# Reading the interface of a minibinder for SigD

The starting design is a 67-residue minibinder whose three helices all lie against ECF RNA polymerase sigma factor SigD from Planctomycetia. The target sequence may represent just one domain of that protein.

Target: MDATQTRTLQTESARSRAELARNWVKVQPSLMAFVVASTPQFSDAEDLLQDVAAEIAIRYDEYDNSRPFLPWALWIAKIKIADFYRGKRRDRVLFMGEAMDALADACSRVQQLMTEERDLLEYCLDQLTERSRRLLGLRYSDDLKPKQIADELGTSMGSVRVTLSRIRTTLMDCVQKRAAGEANVGN

Starting design: MRRFRKLMRLASAYLAATDDDDDEEAFFRFWAKILKNLDPEERAEEALAGAHFRYLLRRYFRSRRRR

Co-folded model of the target and the binder:
């Protein structure tokens, strides 16, 4: 391989890595949601997403640039999720195939909303009382189930579920109001 | 705005449905109901919205642990 071929290959490789990085940023929220929705445990989803990211990078040369990136990335994710379920009960493997197809189709419909949601939600989380944020942290950062939270706080599981539901409703109302305010600004 | 409000309500419903003690069995029971439903696309959007919401919550609280 002469020096000209080596320089050309190195330039094409750098361009491909830059293109991959840009594509990844655009689809990462949708891929994350897809993987989390496809597994019962959040820790398994985190491990799978790392595997998906690695596989996408390894196989990026196979991606056809004339076609949308998200469907190709979802196809890679389906393969890794199928591998995850391969030691599981057979009825669950076949069943999840149908679920993953429905999830992949839905990803295209909601992708834009997912990319715009982050800042709105973080603002609204800052507006919650410290008690409400603590409860959300126990559930979603520490991965404690409502029964475990109830035990830790000395209350009932039903009370925890009602309170979590109220907090989620408060967040939903806050995010909606803030999003509506942003839409009205342009008028 | 109507789609965004719908997405947030769907997210809340998904999060409530996945709070069961036996995560794996509850997860597959939830999906069994979805695939039998007349509107599986809306249920898939519900699951995606909930999964994304859960991820953003986890990300938010992990960033605060450093403070």
């Amino acid at each position: 391989m002469d020096a000209t071929q080596t320089r050309t290959l190195q330039t094409e490789s750098a361009r491909s890595r830059a293109e991959l990085a840009r594509n990844w940023v655009k689809v990462q929220p949708s891929l994350m949601a897809f993987v989390v929705a496809s597994t019962p445990q959040f820790s398994d989803a985190e491990d799978l997403l790392q595997d998906v990211a690695a596989e996408i990078a390894i196989r990026y040369d196979e991606y056809d640039n004339s076609r949308p990136f998200l469907p190709w990335a979802l196809w890679i994710a389906k393969i890794k999720i199928a591998d995850f379920y391969r030691g599981k009960r057979r009825d669950r493997v076949l069943f999840m195939g149908e679920a993953m197809d429905a999830l992949a189709d839905a990803c295209s419909r909601v992708q834009q909303l997912m990319t715009e949601e982050r800042d709105l939600l973080e603002y609204c989380l800052d507006q919650l009382t410290e008690r409400s944020r603590r409860l959300l942290g126990l559930r979603y950062s520490d991965d404690l189930k409502p029964k475990q939270i109830a035990d830790e706080l000395g209350t009932s599981m039903g009370s925890v579920r009602v309170t979590l539901s109220r907090i989620r409703t408060t967040l939903m109302d806050c995010v909606q109001k803030r999003a509506a305010g942003e839409a009205n600004v342009g008028n | 705005m109507r789609r965004f409000r719908k997405l947030m309500r769907l997210a809340s419903a998904y999060l409530a449905a996945t709070d069961d003690d036996d995560d794996e069995e509850a997860f597959f029971r939830f999906w069994a109901k979805i695939l039998k439903n007349l509107d599986p696309e809306e249920r898939a959007e519900e699951a995606l919205a909930g999964a994304h919401f859960r991820y953003l919550l986890r990300r938010y609280f992990r960033s605060r642990r450093r403070r």

Helix 1 runs along the target's C-terminal helix, near M172. Helix 2 sets aromatic side chains against target P40, F95 and M96. Helix 3 crosses a largely hydrophobic surface that includes target A33, L103, L121 and Y140. Salt bridges flank these patches.

All structures here are modelled, and every outcome is a prediction drawn from them, not a measurement.

## 1. H52V

Predicted binding is essentially unchanged by H52V. In helix 3, the histidine packs against target M114 and hydrogen-bonds to target E117. Valine gives up that bond, keeps M114 and reaches target L113, so nonpolar packing may offset the polar loss. The starting design stays.

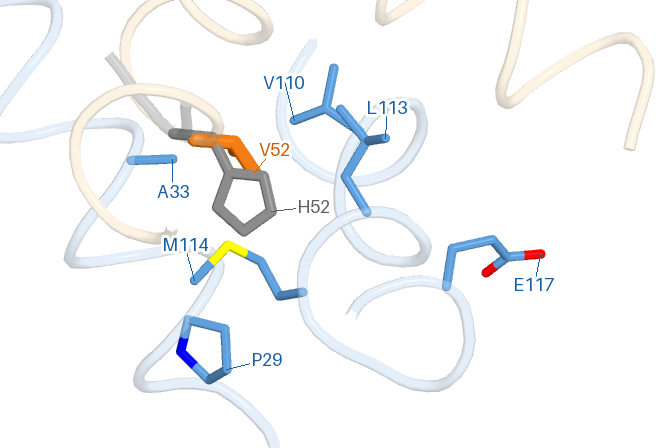
H52V, with the old side chain in gray, the new one in orange, and target residues including L113, M114 and E117 in blue. These views use one predicted model apiece and draw its polar contacts as dashes; the text goes by what most predictions agree on, which may be fewer bonds.

## 2. T18V

The T18V mutant outperforms the starting design in silico. This helix 1 threonine only grazes target R139, and valine makes no lasting contact, so direct contacts do not explain the gain. The effect may be indirect, since neighboring binder D19 gains a hydrogen bond to target Y140. V18 is carried forward.

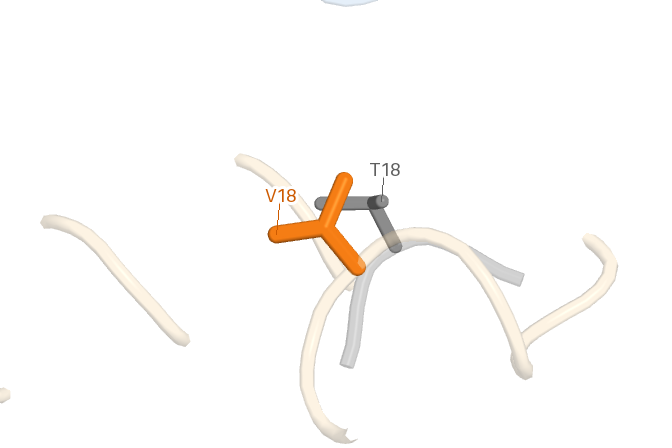
T18V, with no target residue near enough to be drawn.

## 3. A51M

A51M ranks worse than the best design so far. The helix 3 alanine nestles against target A33, V36 and A37. Methionine holds only V36 and A37, and nearby binder L48 loses target F34. The longer side chain probably fits poorly where the helices approach closely, and A51 is retained.

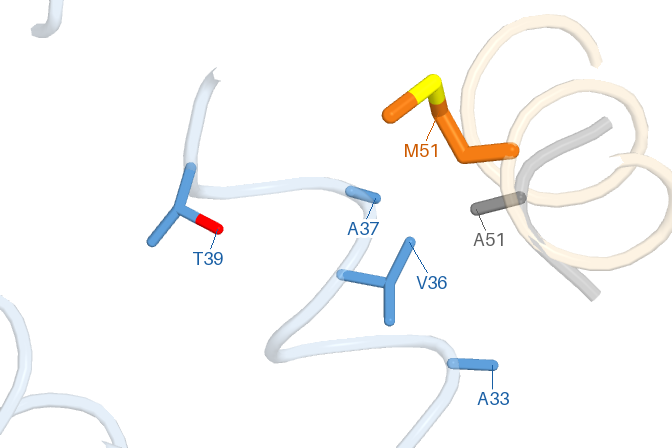
A51M beside target A33, V36, A37 and T39.

## 4. E24A

E24A is expected to reduce affinity. At the start of helix 2, glutamate rests on target P40, hydrogen-bonds to target Q41 and forms a salt bridge with target R89. Alanine preserves only the proline contact, which suggests that this site favors a polar group. The replacement is dropped.

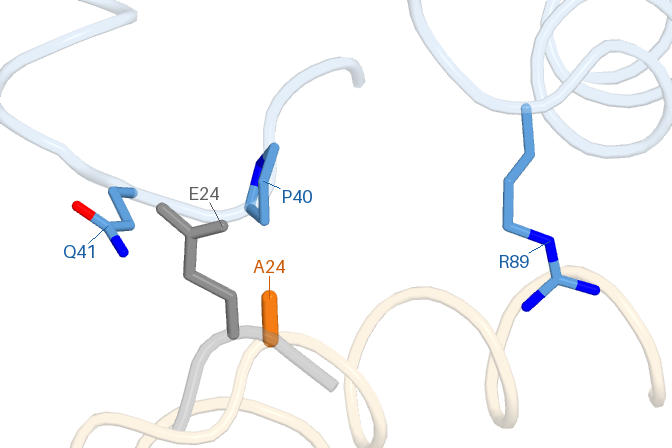
E24A with target P40, Q41 and R89.

## 5. A13L + E24D

With A13L + E24D, predicted binding improves. Aspartate keeps the contact with target P40 and the hydrogen bond to target Q41, though it loses the bridge to target R89. Set beside E24A, this hints that Q41 is the more useful partner. Binder position 13, in helix 1, has no stable target contact before or after. Neither replacement can be credited alone, and both are kept.

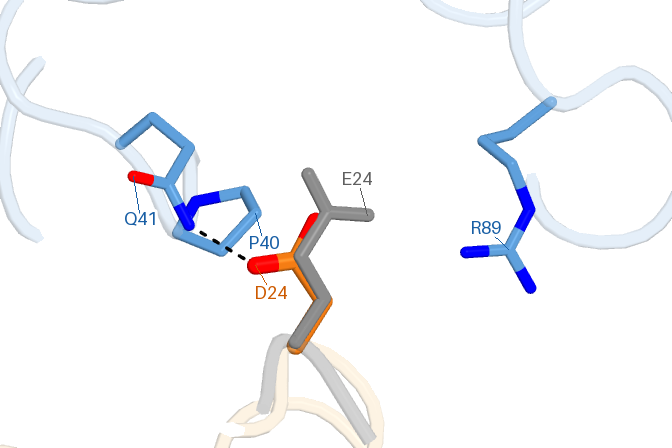
E24D near target P40, Q41 and R89.

## 6. L48E + L57Q

The L48E + L57Q mutant ranks far worse and is discarded. Both leucines belong to helix 3: L48 sits among target A33, F34, L103, A106, C107 and V110, while L57 meets target L125 and Y140. The mutant cannot be placed reliably, so its contacts are unknown. Burying a charge and an amide on nonpolar surface is a likely cost, but their effects cannot be separated.

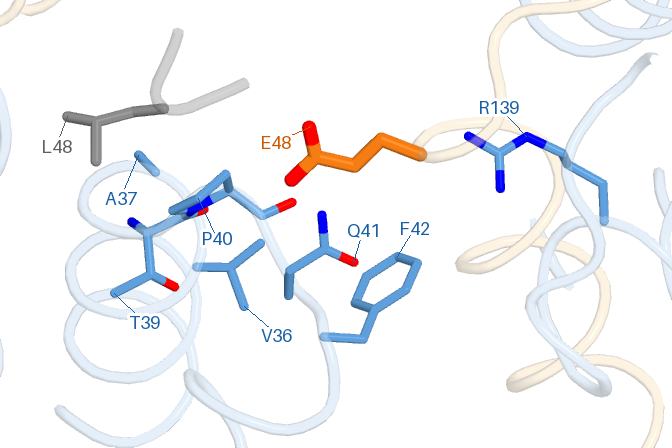
L48E, overlaid on the earlier design's pose, with target residues including V36, A37, F42 and R139.

## 7. L15I + R62K

L15I + R62K ranks about level with the best design so far. In helix 1, isoleucine keeps leucine's contact with target R168 but loses target M172. In helix 3, lysine still touches target S141 but lacks arginine's salt bridge to target E46. These conservative replacements seem tolerated together, but neither is adopted.

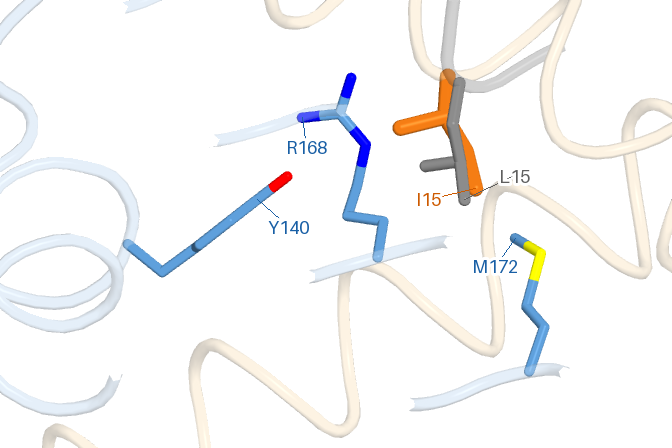
L15I alongside target Y140, R168 and M172.

## 8. F27N + R65W

In silico, F27N + R65W underperforms. The helix 2 phenylalanine covers target A37 through P40 and M96, whereas asparagine finds no consistent partner. Near the end of helix 3, tryptophan trades arginine's salt bridge with target D142 for packing around target R134 and L138. Losing the phenyl ring plausibly dominates, although neither replacement is tested alone. Both are set aside.

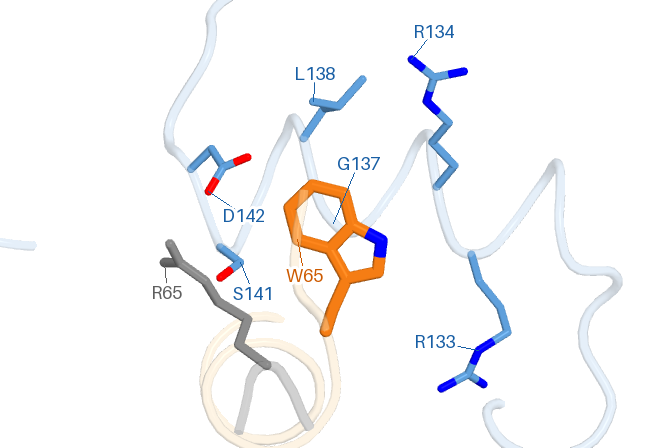
R65W with target residues including R134, L138, S141 and D142.

## 9. A11S + D19S

Predicted binding is reduced for A11S + D19S, both in helix 1. Position 11 merely brushes target M172 as either residue. Serine at 19 retains a backbone hydrogen bond to target R139, but loses aspartate's salt bridge to it and the hydrogen bond to target Y140. The missing carboxylate is the likelier cause, and the pair is dropped.

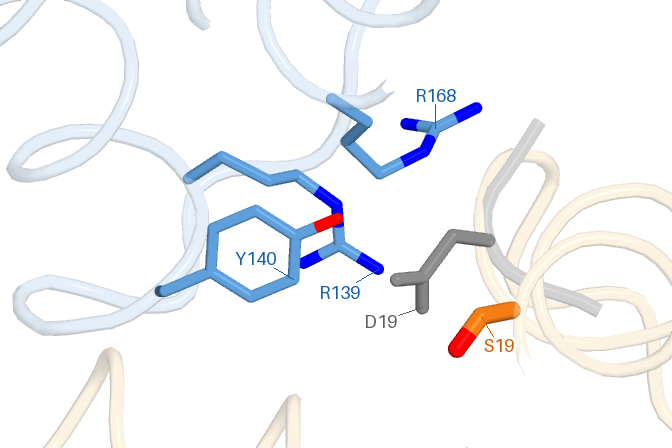
D19S next to target R139, Y140 and R168.

## 10. L48I

L48I ranks worse than the best design so far. Isoleucine occupies much the same hydrophobic pocket, losing target A106 and gaining target M114. That exchange does not clearly explain the result. Branching close to the backbone may suit the pocket, or helix 3 itself, less well. Leucine stays.

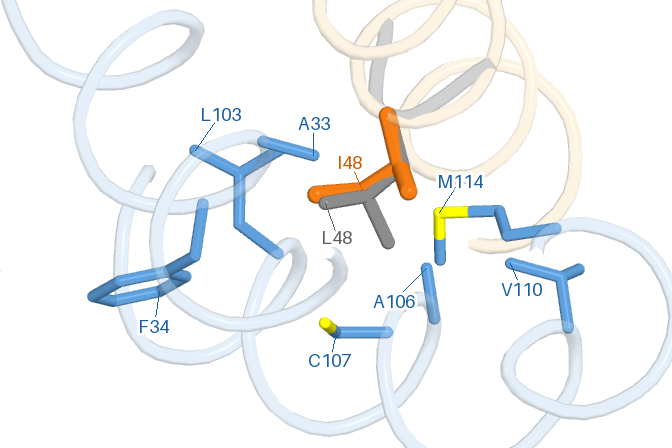
L48I among target A33, F34, L103, A106, C107, V110 and M114.

## 11. S12R + R58Y

Together, S12R + R58Y are expected to enhance affinity. In helix 1, arginine keeps serine's contact with target M172 and adds a salt bridge to target D173. In helix 3, tyrosine gives up bridges to target E46 and D143, but lies against target F42 and Y140 and hydrogen-bonds to target R139 and D143. A ring bearing a hydroxyl seems suited to this mixed patch, though either replacement could supply the gain. Both are carried forward.

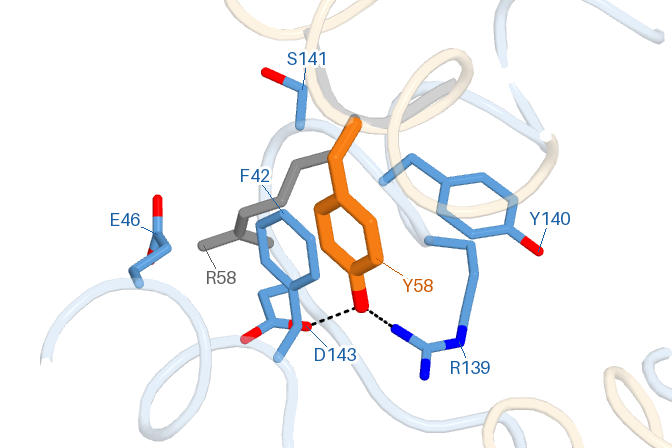
R58Y with target residues including F42, E46, R139, Y140 and D143.

## 12. A51V + F53V

A51V + F53V underperforms by a wide margin in silico. In helix 3, valine at 51 loses target A33 and V36, keeping only A37. Valine at 53 holds target M172 but loses the ring's contacts with target L121 and L171. One site may now be crowded and the other underfilled. Neither replacement is kept.

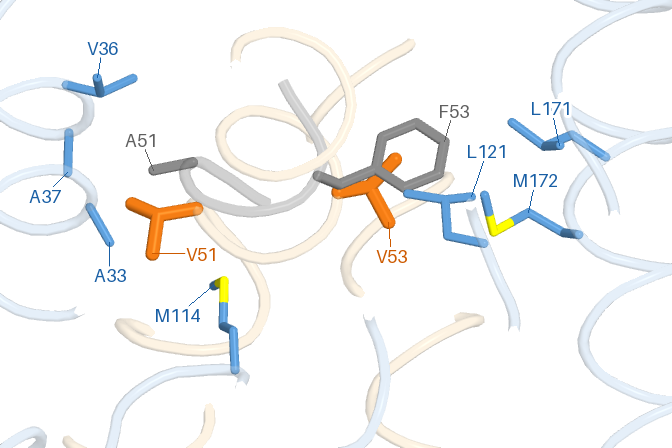
A51V and F53V with target residues including A33, V36, A37, L121, L171 and M172.

## 13. F4W + Y58D

F4W + Y58D leaves predicted binding about the same. In helix 1, tryptophan keeps phenylalanine's contacts and adds target E116, E117 and L120. Aspartate at 58 loses tyrosine's hydrogen bonds and brings a negative charge close to target E46. A gain and a loss may be cancelling, so neither replacement is necessarily neutral. The best design so far stands.

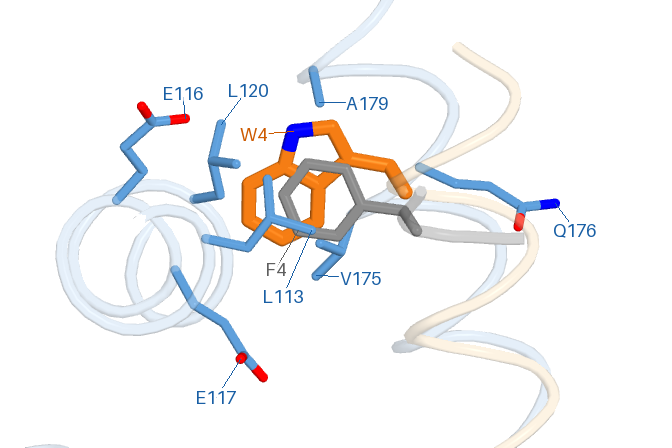
F4W beside target residues including L113, E116, E117, L120 and V175.

## 14. V18E

Affinity is expected to fall with V18E. Valine only skims target P40 and R139, while glutamate forms a salt bridge with R139 and a hydrogen bond to target Y140. However, binder D19 loses its own hydrogen bonds to those residues and shifts toward target R168. The adjacent acids appear to compete for one site, and V18 remains.

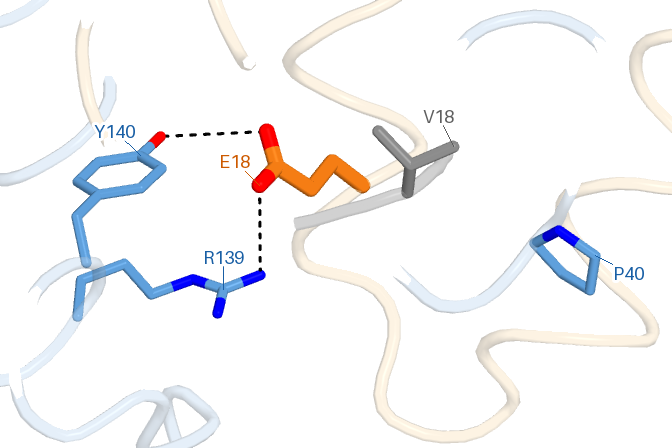
V18E near target P40, R139 and Y140.

## 15. M8R + F53L

The M8R + F53L mutant ranks better than the best design so far. In helix 1, arginine preserves methionine's packing against target M172 and adds a salt bridge to target D173, while binder R12 now rests on target T169. Leucine at 53 exchanges target L171 for R168 and, unlike valine, still reaches target L121. The charge pairing, the repacking or both may help, and both replacements are kept.

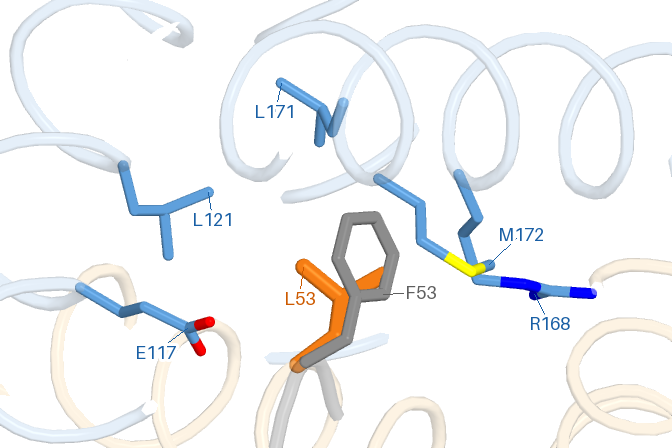
F53L among target E117, L121, R168, L171 and M172.

## The final design and what the target favors

The best design overall carries M8R + S12R + A13L + T18V + E24D + F53L + R58Y. It ranks far better than the start, and its interface is predicted with confidence.

Final design: MRRFRKLRRLARLYLAAVDDDDDDEAFFRFWAKILKNLDPEERAEEALAGAHLRYLLYRYFRSRRRR

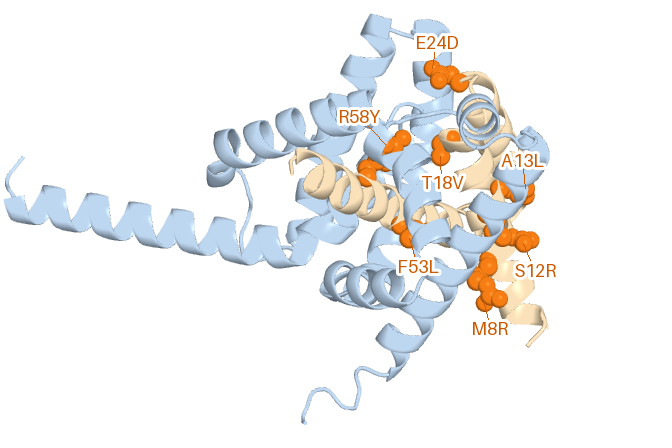
The final complex, with the target in pale blue, the binder in pale orange and side chains that differ from the start as orange spheres.

The predictions favor a closely fitted hydrophobic face on binder helix 3: leucine at 48, a small alanine at 51 and, judging from paired replacements, leucine at 57 and a nonpolar residue at 53 long enough to reach target L121. On helix 2, binder F27, F28 and W31 supply aromatic packing, though the last two are never varied.

Around this core, the models favor binder D19 facing target R139 and Y140, with valine beside it at 18, and an acid at 24 that can hydrogen-bond to target Q41. Arginines at 8 and 12 near target D173 and tyrosine at 58 also appear favorable, although each arrives with a second replacement.

The predictions argue against polar residues on the hydrophobic face, extra bulk at binder position 51, isoleucine at 48 and a competing acid at 18.